# Editing a minibinder against chorismate mutase

The binder covered a mostly helical surface on a chorismate mutase from Carnobacteriaceae. A loop bearing isoleucine and tyrosine leads into a helix where small alanines sit among greasy and charged side chains, with neighboring helices completing the site.

The target sequence, possibly one domain of the enzyme: MLENERKSIDEIDRQLVALFEKRMHVTKKIAQVKSENQLPIYDAVREAAVIDKVIQYLTDDSLSEELSQFYVSLMNISKNYQEKTSK

The starting minibinder, 91 residues long: MDEEVREAVDRAAEAIARGDLSEEELRALAESIMRALEEEYERNGEVDSSGFDEYFLAKKDESLERERFRELLSFMEEYLEEKGLEYPSAN

Co-folded model of the target and the binder:
């Protein structure tokens, strides 16, 4: 009944996991070269700029709100991971 | 997110909606937001960047003047450059 849709989601999830790992590794490398004195206000401004940029990648702009929420969460997860593994 | 940060974003959004802003006025609005964020850090030892991002981008999405919001954001980035805090985000 929904078996093809479930298979499609499984394949999409494999791709998402692979990209998630790549992104997590790249952002960790970037964090390793950041100054220890970077202020948290940097994060607010730079994150807003990144989200604005990725929204422009969309071809279906009805997803803008959802993609924004996704990236806010993704960036928080990434920051928390960087802090956890840098200590 | 500090009330003062939200109020600074609101003022910028309202000014953009009224139109007729000079570049200098838009820079002043950007500076006001940045100073509010600095005060949040000074008061709390941290900044609610997720709350700021959600609120700021929601205001941009509501606006008919999205390019002016991008200019606003660009001037906020210039503020950081002038303070010598220019590093790429690790997010």
């Amino acid at each position: 009944m929904l078996e093809n849709e479930r298979k499609s989601i499984d394949e999409i999830d494999r791709q998402l996991v692979a990209l998630f790992e790549k992104r997590m590794h790249v952002t960790k490398k970037i964090a390793q070269v950041k100054s220890e004195n970077q202020l948290p206000i940097y994060d607010a401004v730079r994150e807003a700029a990144v989200i604005d940029k990725v929204i422009q990648y969309l071809t279906d702009d009805s997803l803008s709100e959802e993609l924004s929420q996704f990236y806010v969460s993704l960036m928080n997860i990434s920051k928390n991971y960087q802090e956890k593994t840098s200590k | 997110m500090d009330e003062e940060v939200r109020e600074a974003v609101d003022r910028a959004a309202e000014a953009i909606a009224r139109g007729d802003l000079s570049e200098e006025e838009l820079r002043a609005l950007a500076e006001s937001i940045m100073r509010a964020l600095e005060e949040e850090y000074e008061r709390n030892g941290e900044v609610d960047s997720s709350g700021f991002d959600e609120y700021f981008l929601a205001k941009k999405d509501e606006s008919l003047e999205r390019e002016r919001f991008r200019e606003l954001l660009s001037f906020m980035e210039e503020y950081l450059e002038e303070k010598g805090l220019e590093y790429p985000s690790a997010n």

Every structure and outcome here was computed, not measured. Each variant was built on the baseline, the best design up to that point, and compared with it. Edited residues belong to the binder, and the partners they touch belong to the target.

## S to N at position 49, L to Q at position 73

S49, in the binder's third helix, touched A44 and hydrogen-bonded to K79. L73, in the fourth, rested on A48 and A49. After these edits, the binder showed a large predicted loss in affinity. The model could not place it reliably, so contacts offer no explanation, though polar glutamine may suit an alanine patch poorly.

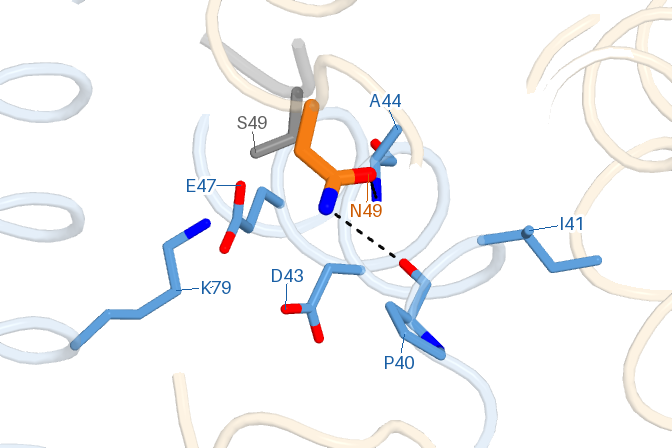
S to N at position 49 near target A44 and K79, with the old side chain gray, the new one orange and target residues blue. Only one of the repeated predictions is pictured each time, with dashes for its possible hydrogen bonds; the text counts only contacts that most of the models share.

## D to N at position 53, L to F at position 57

Both sit in the third helix. D53 lay against A48 and the like-charged E47, while L57 touched I51. This variant's predicted binding was far stronger, and it became the baseline.

N53 hydrogen-bonded to the A44 backbone and packed against A48 and I51, while F57 spread across A48, I51, D52 and I55. Removing charge repulsion and covering more greasy surface could both have helped.

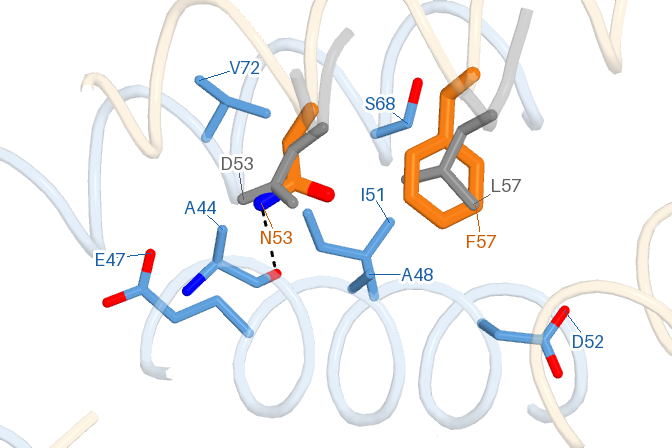
D to N at position 53 and L to F at position 57, with target A44, E47, A48 and I51.

## E to Y at position 38, N to L at position 53

E38, in the second helix, touched I41 and hydrogen-bonded to Y42, and N53 held the A44 backbone. Introduced together, the edits compromised predicted affinity. Y38 kept only I41, and L53 reached E47 and V72 but could not hydrogen-bond. The added packing apparently did not repay the lost bonds.

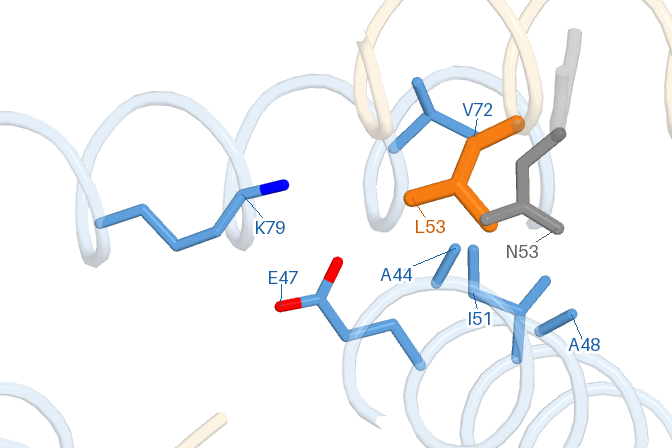
N to L at position 53, with target A44, E47 and V72.

## N to H at position 53, E to D at position 54

N53 bonded to A44, while neighboring E54 only grazed V72. After the edits, predicted affinity fell. H53 kept the bond and added E47 and V72, and D54 remained peripheral. That bond alone was evidently not enough, and the ring may have fitted less well.

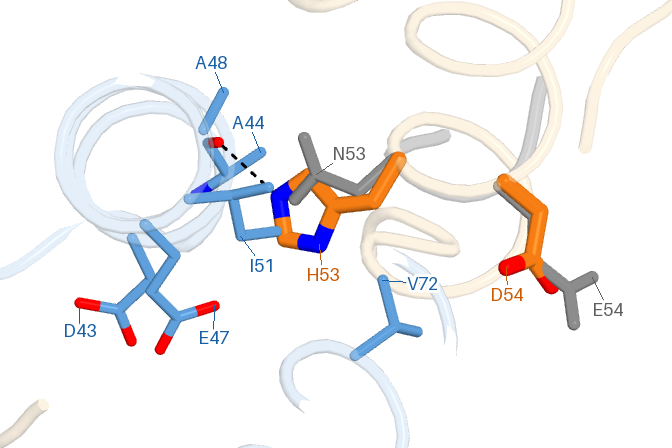
N to H at position 53 and E to D at position 54, with target A44, E47 and V72.

## N to G at position 53, E to F at position 86

N53 nestled against A44, A48 and I51, while E86, in the binder's tail loop, brushed R46. This variant's modelled binding was far weaker. G53 had no lasting contact, and F86 just skimmed N37. Glycine probably left a gap and may have loosened the helix.

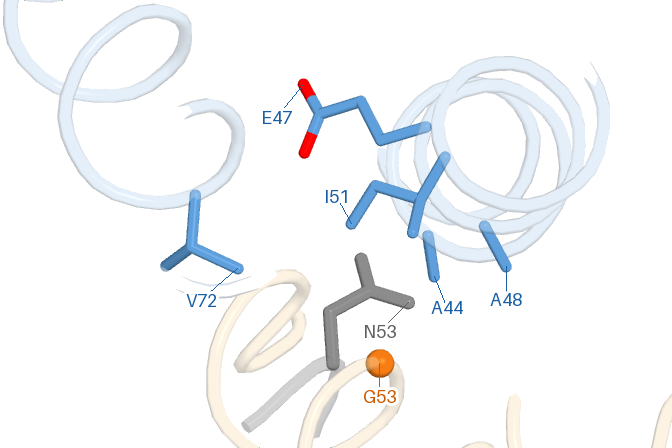
N to G at position 53, with target A44, A48 and I51.

## M to I at position 34, Y to F at position 87

M34, in the second helix, covered Y42 and V45. Y87, in the tail, touched K34 and bonded to R46 through its backbone. With both edits, predicted affinity was conserved, and the baseline stayed. Both new residues only grazed the target, suggesting that the old contacts were replaceable.

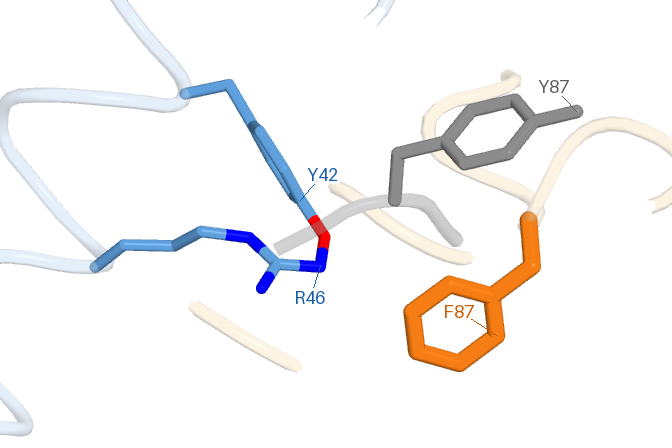
Y to F at position 87 near target Y42 and R46, with the old binder overlaid on the new pose.

## R to Y at position 70, A to Q at position 90

R70, in the fourth helix, formed a salt bridge with D52 and a hydrogen bond with Q56. A90, in the tail, touched I30 and A31 and made a backbone bond to Q82. The edits brought a predicted loss in affinity.

Y70 merely leaned on D52. Q90 kept A31 and Q82, but binder N91 lost its bonds to M75 and S78. Either the missing charge pair or the disturbed tail could account for the loss.

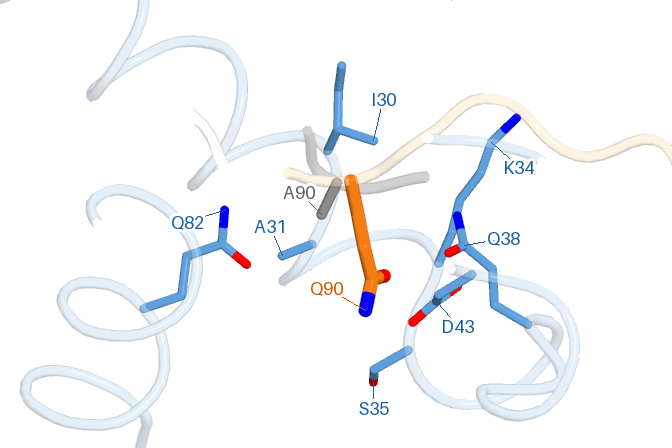
A to Q at position 90, with target I30, A31 and Q82.

## Y to R at position 41, Y to R at position 87

Y41, in the second helix, lay on I41, and Y87 met K34 and R46. This variant's computed binding was on par with the baseline, which was kept. R41 touched P40 instead, and R87 found no stable partner. Neither ring seemed essential.

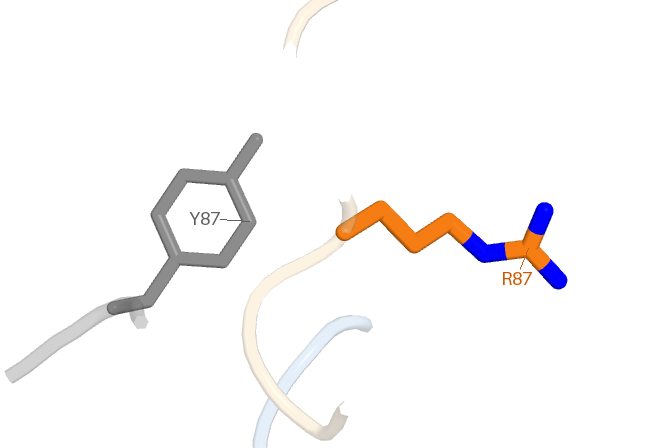
Y to R at position 87, with the old binder overlaid on the new pose and no target residue near enough to draw.

## E to D at position 77, L to S at position 80

In the fourth helix, E77 touched A49 and L80 touched Y42. Together, the edits lowered predicted affinity. D77 gained a salt bridge to R46 and S80 still reached Y42, but binder S49 lost its bond to A44. Serine was probably a poor cover for an aromatic ring.

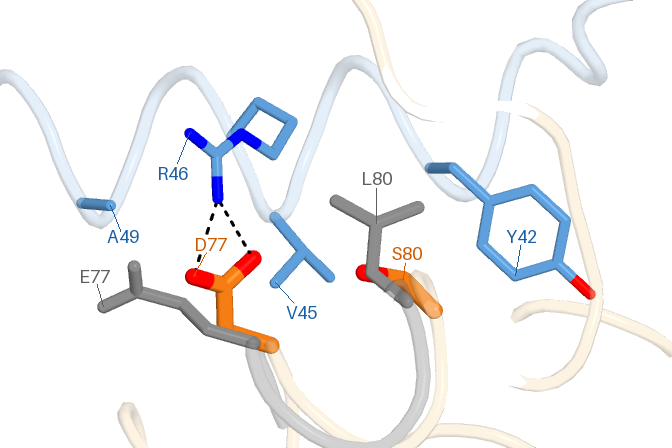
L to S at position 80 and E to D at position 77, with target Y42, R46 and A49.

## L to G at position 73, Y to W at position 87

L73 rested on A48 and D52, and Y87 on K34. After the edits, the binder showed a predicted drop in affinity. W87 reached K34, N37 and R46, but G73 lost contact and binder R70 lost its salt bridge. Stripping away the leucine plausibly outweighed any gain in the tail.

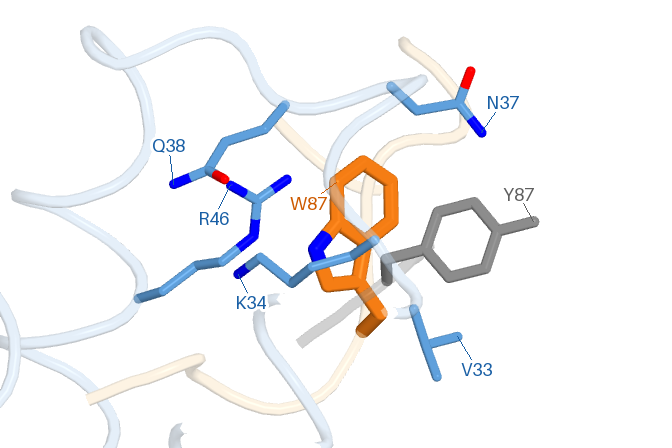
Y to W at position 87, with target K34, N37 and R46.

## Y to K at position 87, P to E at position 88

These tail residues made backbone hydrogen bonds, Y87 to R46 and P88 to K34. This variant's predicted binding was stronger, and it became the baseline.

K87 hardly touched R46, E88 made a backbone bond to Q38, and binder A90 let go of I30 and Q82. These changes do not readily explain the gain. Replacing rigid proline may have let the tail resettle, since binder E86 now formed a salt bridge with K34.

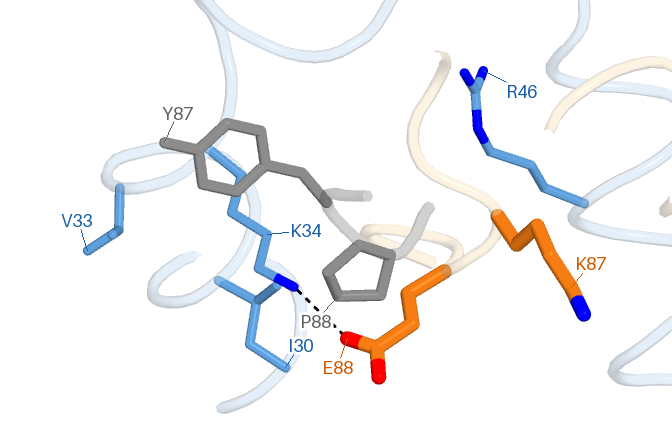
P to E at position 88 and Y to K at position 87, with target K34 and R46.

## N to G at position 53, E to F at position 86, on the new baseline

N53 still bonded to A44, while E86 now paired with K34 and made a backbone bond to R46. Introduced here, the edits severely compromised predicted affinity. G53 again lost contact, and F86 only brushed Y42 and R46. The earlier drop, when E86 did little, points toward position 53 without isolating it.

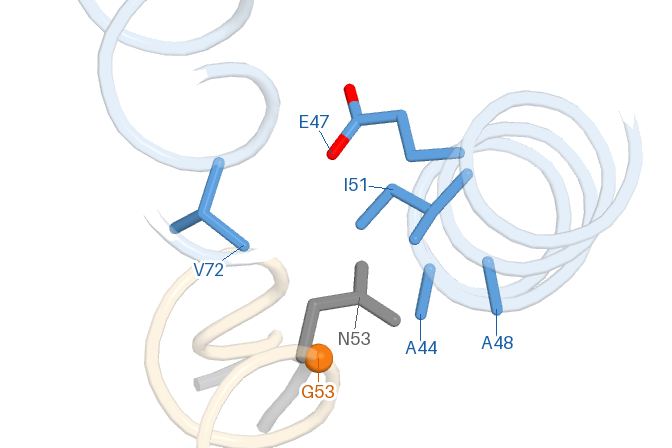
N to G at position 53, with target A44, A48 and I51.

## F to L at position 52, E to R at position 86

F52, in the third helix, covered A44, and E86 paired with K34. After the edits, predicted affinity declined. L52 scarcely reached A44, and R86 had no lasting partner. Leucine may have been too small, and target K34 and R46 would likely repel arginine.

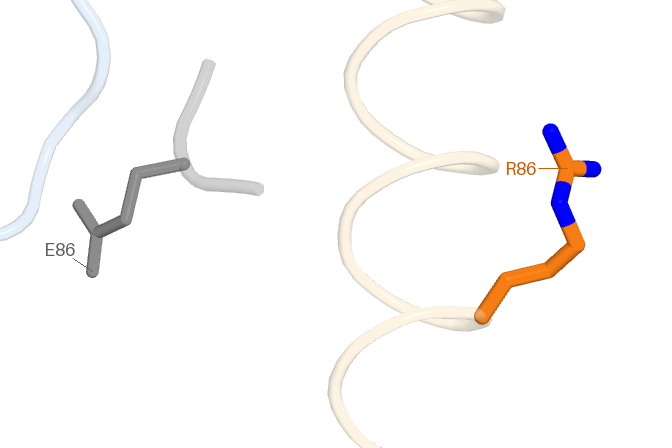
E to R at position 86, with the old binder overlaid on the new pose and no target residue within drawing range.

## F to Y at position 52, A to G at position 90

F52 sat on A44 and A90 on A31. This variant's modelled binding was weaker. Y52 only grazed A44, and G90 came away from the target. The added hydroxyl may have displaced the ring, while glycine removed the methyl group available for packing.

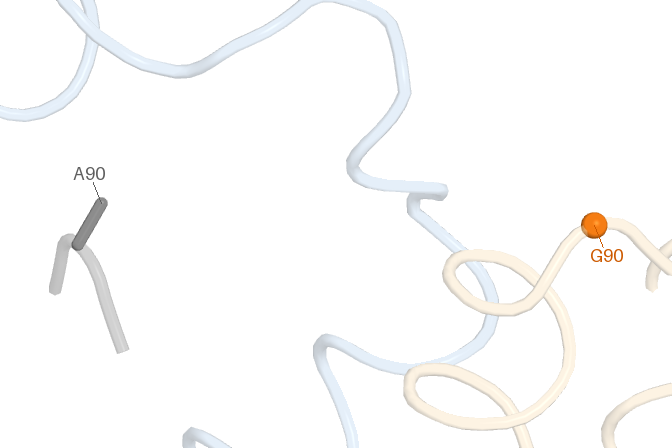
A to G at position 90, with the old binder overlaid on the new pose and no target residue nearby.

## K to Y at position 60, D to S at position 61

In the third helix, K60 formed a salt bridge with D52, while D61 bonded to S64 beside the like-charged E65. The edits conserved predicted affinity and were not carried forward. Y60 packed against I55, and S61 bonded to the E65 backbone. New packing and less repulsion perhaps offset the lost bridge.

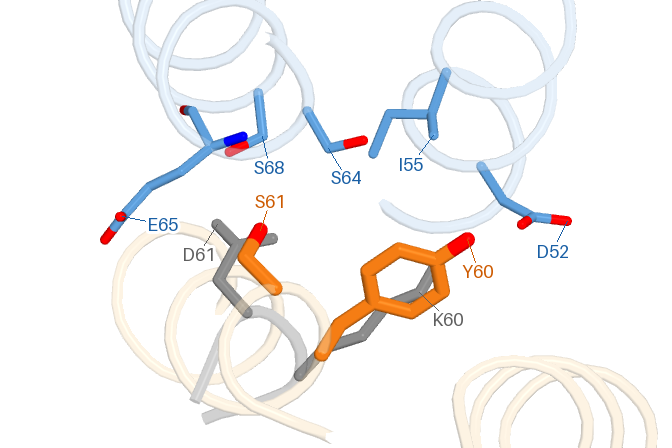
D to S at position 61 and K to Y at position 60, with target D52, I55, S64 and E65.

## E to R at position 77, E to D at position 88

E77 skimmed V45 and A49, and E88 made a backbone bond to Q38. The edits led to a predicted loss in affinity. R77 touched A49, but D88 disengaged and binder E86 and N91 lost hydrogen bonds. The tail seemingly loosened, and arginine near target R46 may also have hurt.

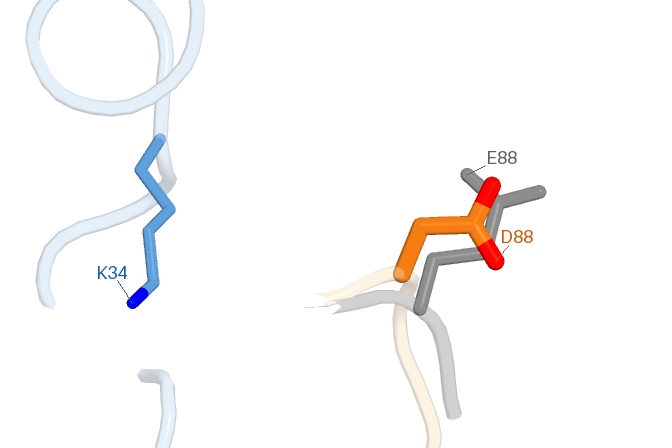
E to D at position 88, with target K34.

## E to Q at position 54, N to D at position 91

E54 grazed V72. N91, the binder's last residue, hydrogen-bonded to R23, E47, M75 and S78. This variant's predicted binding was weaker. Q54 changed little, but D91 lost the whole network. Aspartate lacks asparagine's side-chain hydrogen-bond donor and was probably repelled by E47.

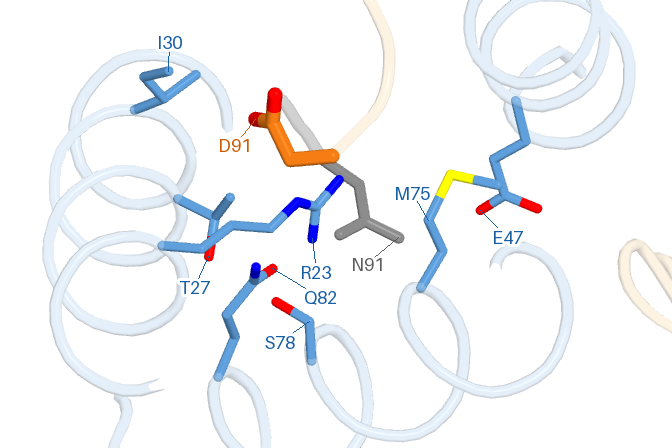
N to D at position 91, with target R23, E47, M75 and S78.

## F to K at position 52, N to I at position 53

F52 covered A44 while N53 bonded to its backbone. Together, the edits sharply reduced predicted affinity. The binder shifted, leaving K52 without a partner and I53 just brushing A48. Losing both holds on A44 likely unseated the helix.

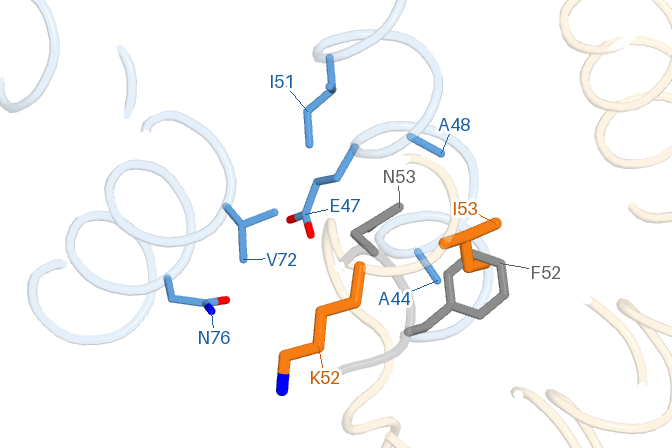
N to I at position 53 and F to K at position 52, with target A44, A48 and I51.

## L to R at position 37, E to Y at position 77

L37, in the second helix, grazed V45, and E77 grazed V45 and A49. After the edits, the binder showed a large predicted loss in affinity. No trustworthy pose emerged, leaving the cause unclear, though arginine may have disrupted the binder's own packing.

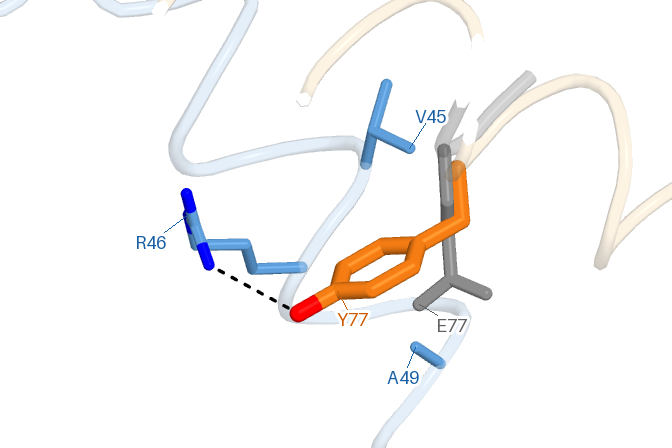
E to Y at position 77, with target V45, R46 and A49.

## What this target wants from a binder

The best design carried D to N at position 53, L to F at position 57, Y to K at position 87 and P to E at position 88. It was predicted to bind far better than the start, with a confidently modelled interface.

Its sequence: MDEEVREAVDRAAEAIARGDLSEEELRALAESIMRALEEEYERNGEVDSSGFNEYFFAKKDESLERERFRELLSFMEEYLEEKGLEKESAN

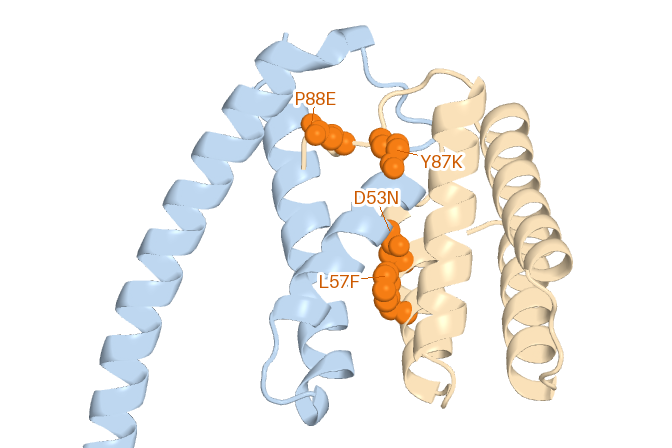
The final complex, with the target pale blue, the binder pale orange and changed side chains as orange spheres.

Because edits came in pairs, single-position preferences remain inferences. The predictions favor a compact, neutral asparagine at binder position 53, bonded to the target's A44 backbone, with phenylalanines at 52 over A44 and at 57 over A48, I51 and I55. They also favor leucines at 73 and 80, covering target A48 and Y42, and arginine at 70 opposite target D52.

In the binder's tail, they favor glutamate at 86 beside target K34, glutamate at 88, alanine at 90 and asparagine at 91. Binder positions 34, 41, 60, 61 and 87 appeared more forgiving.

The predictions argue against glycine at contact positions, bulkier side chains at 53, and charges that face their own kind, particularly an acid near target E47.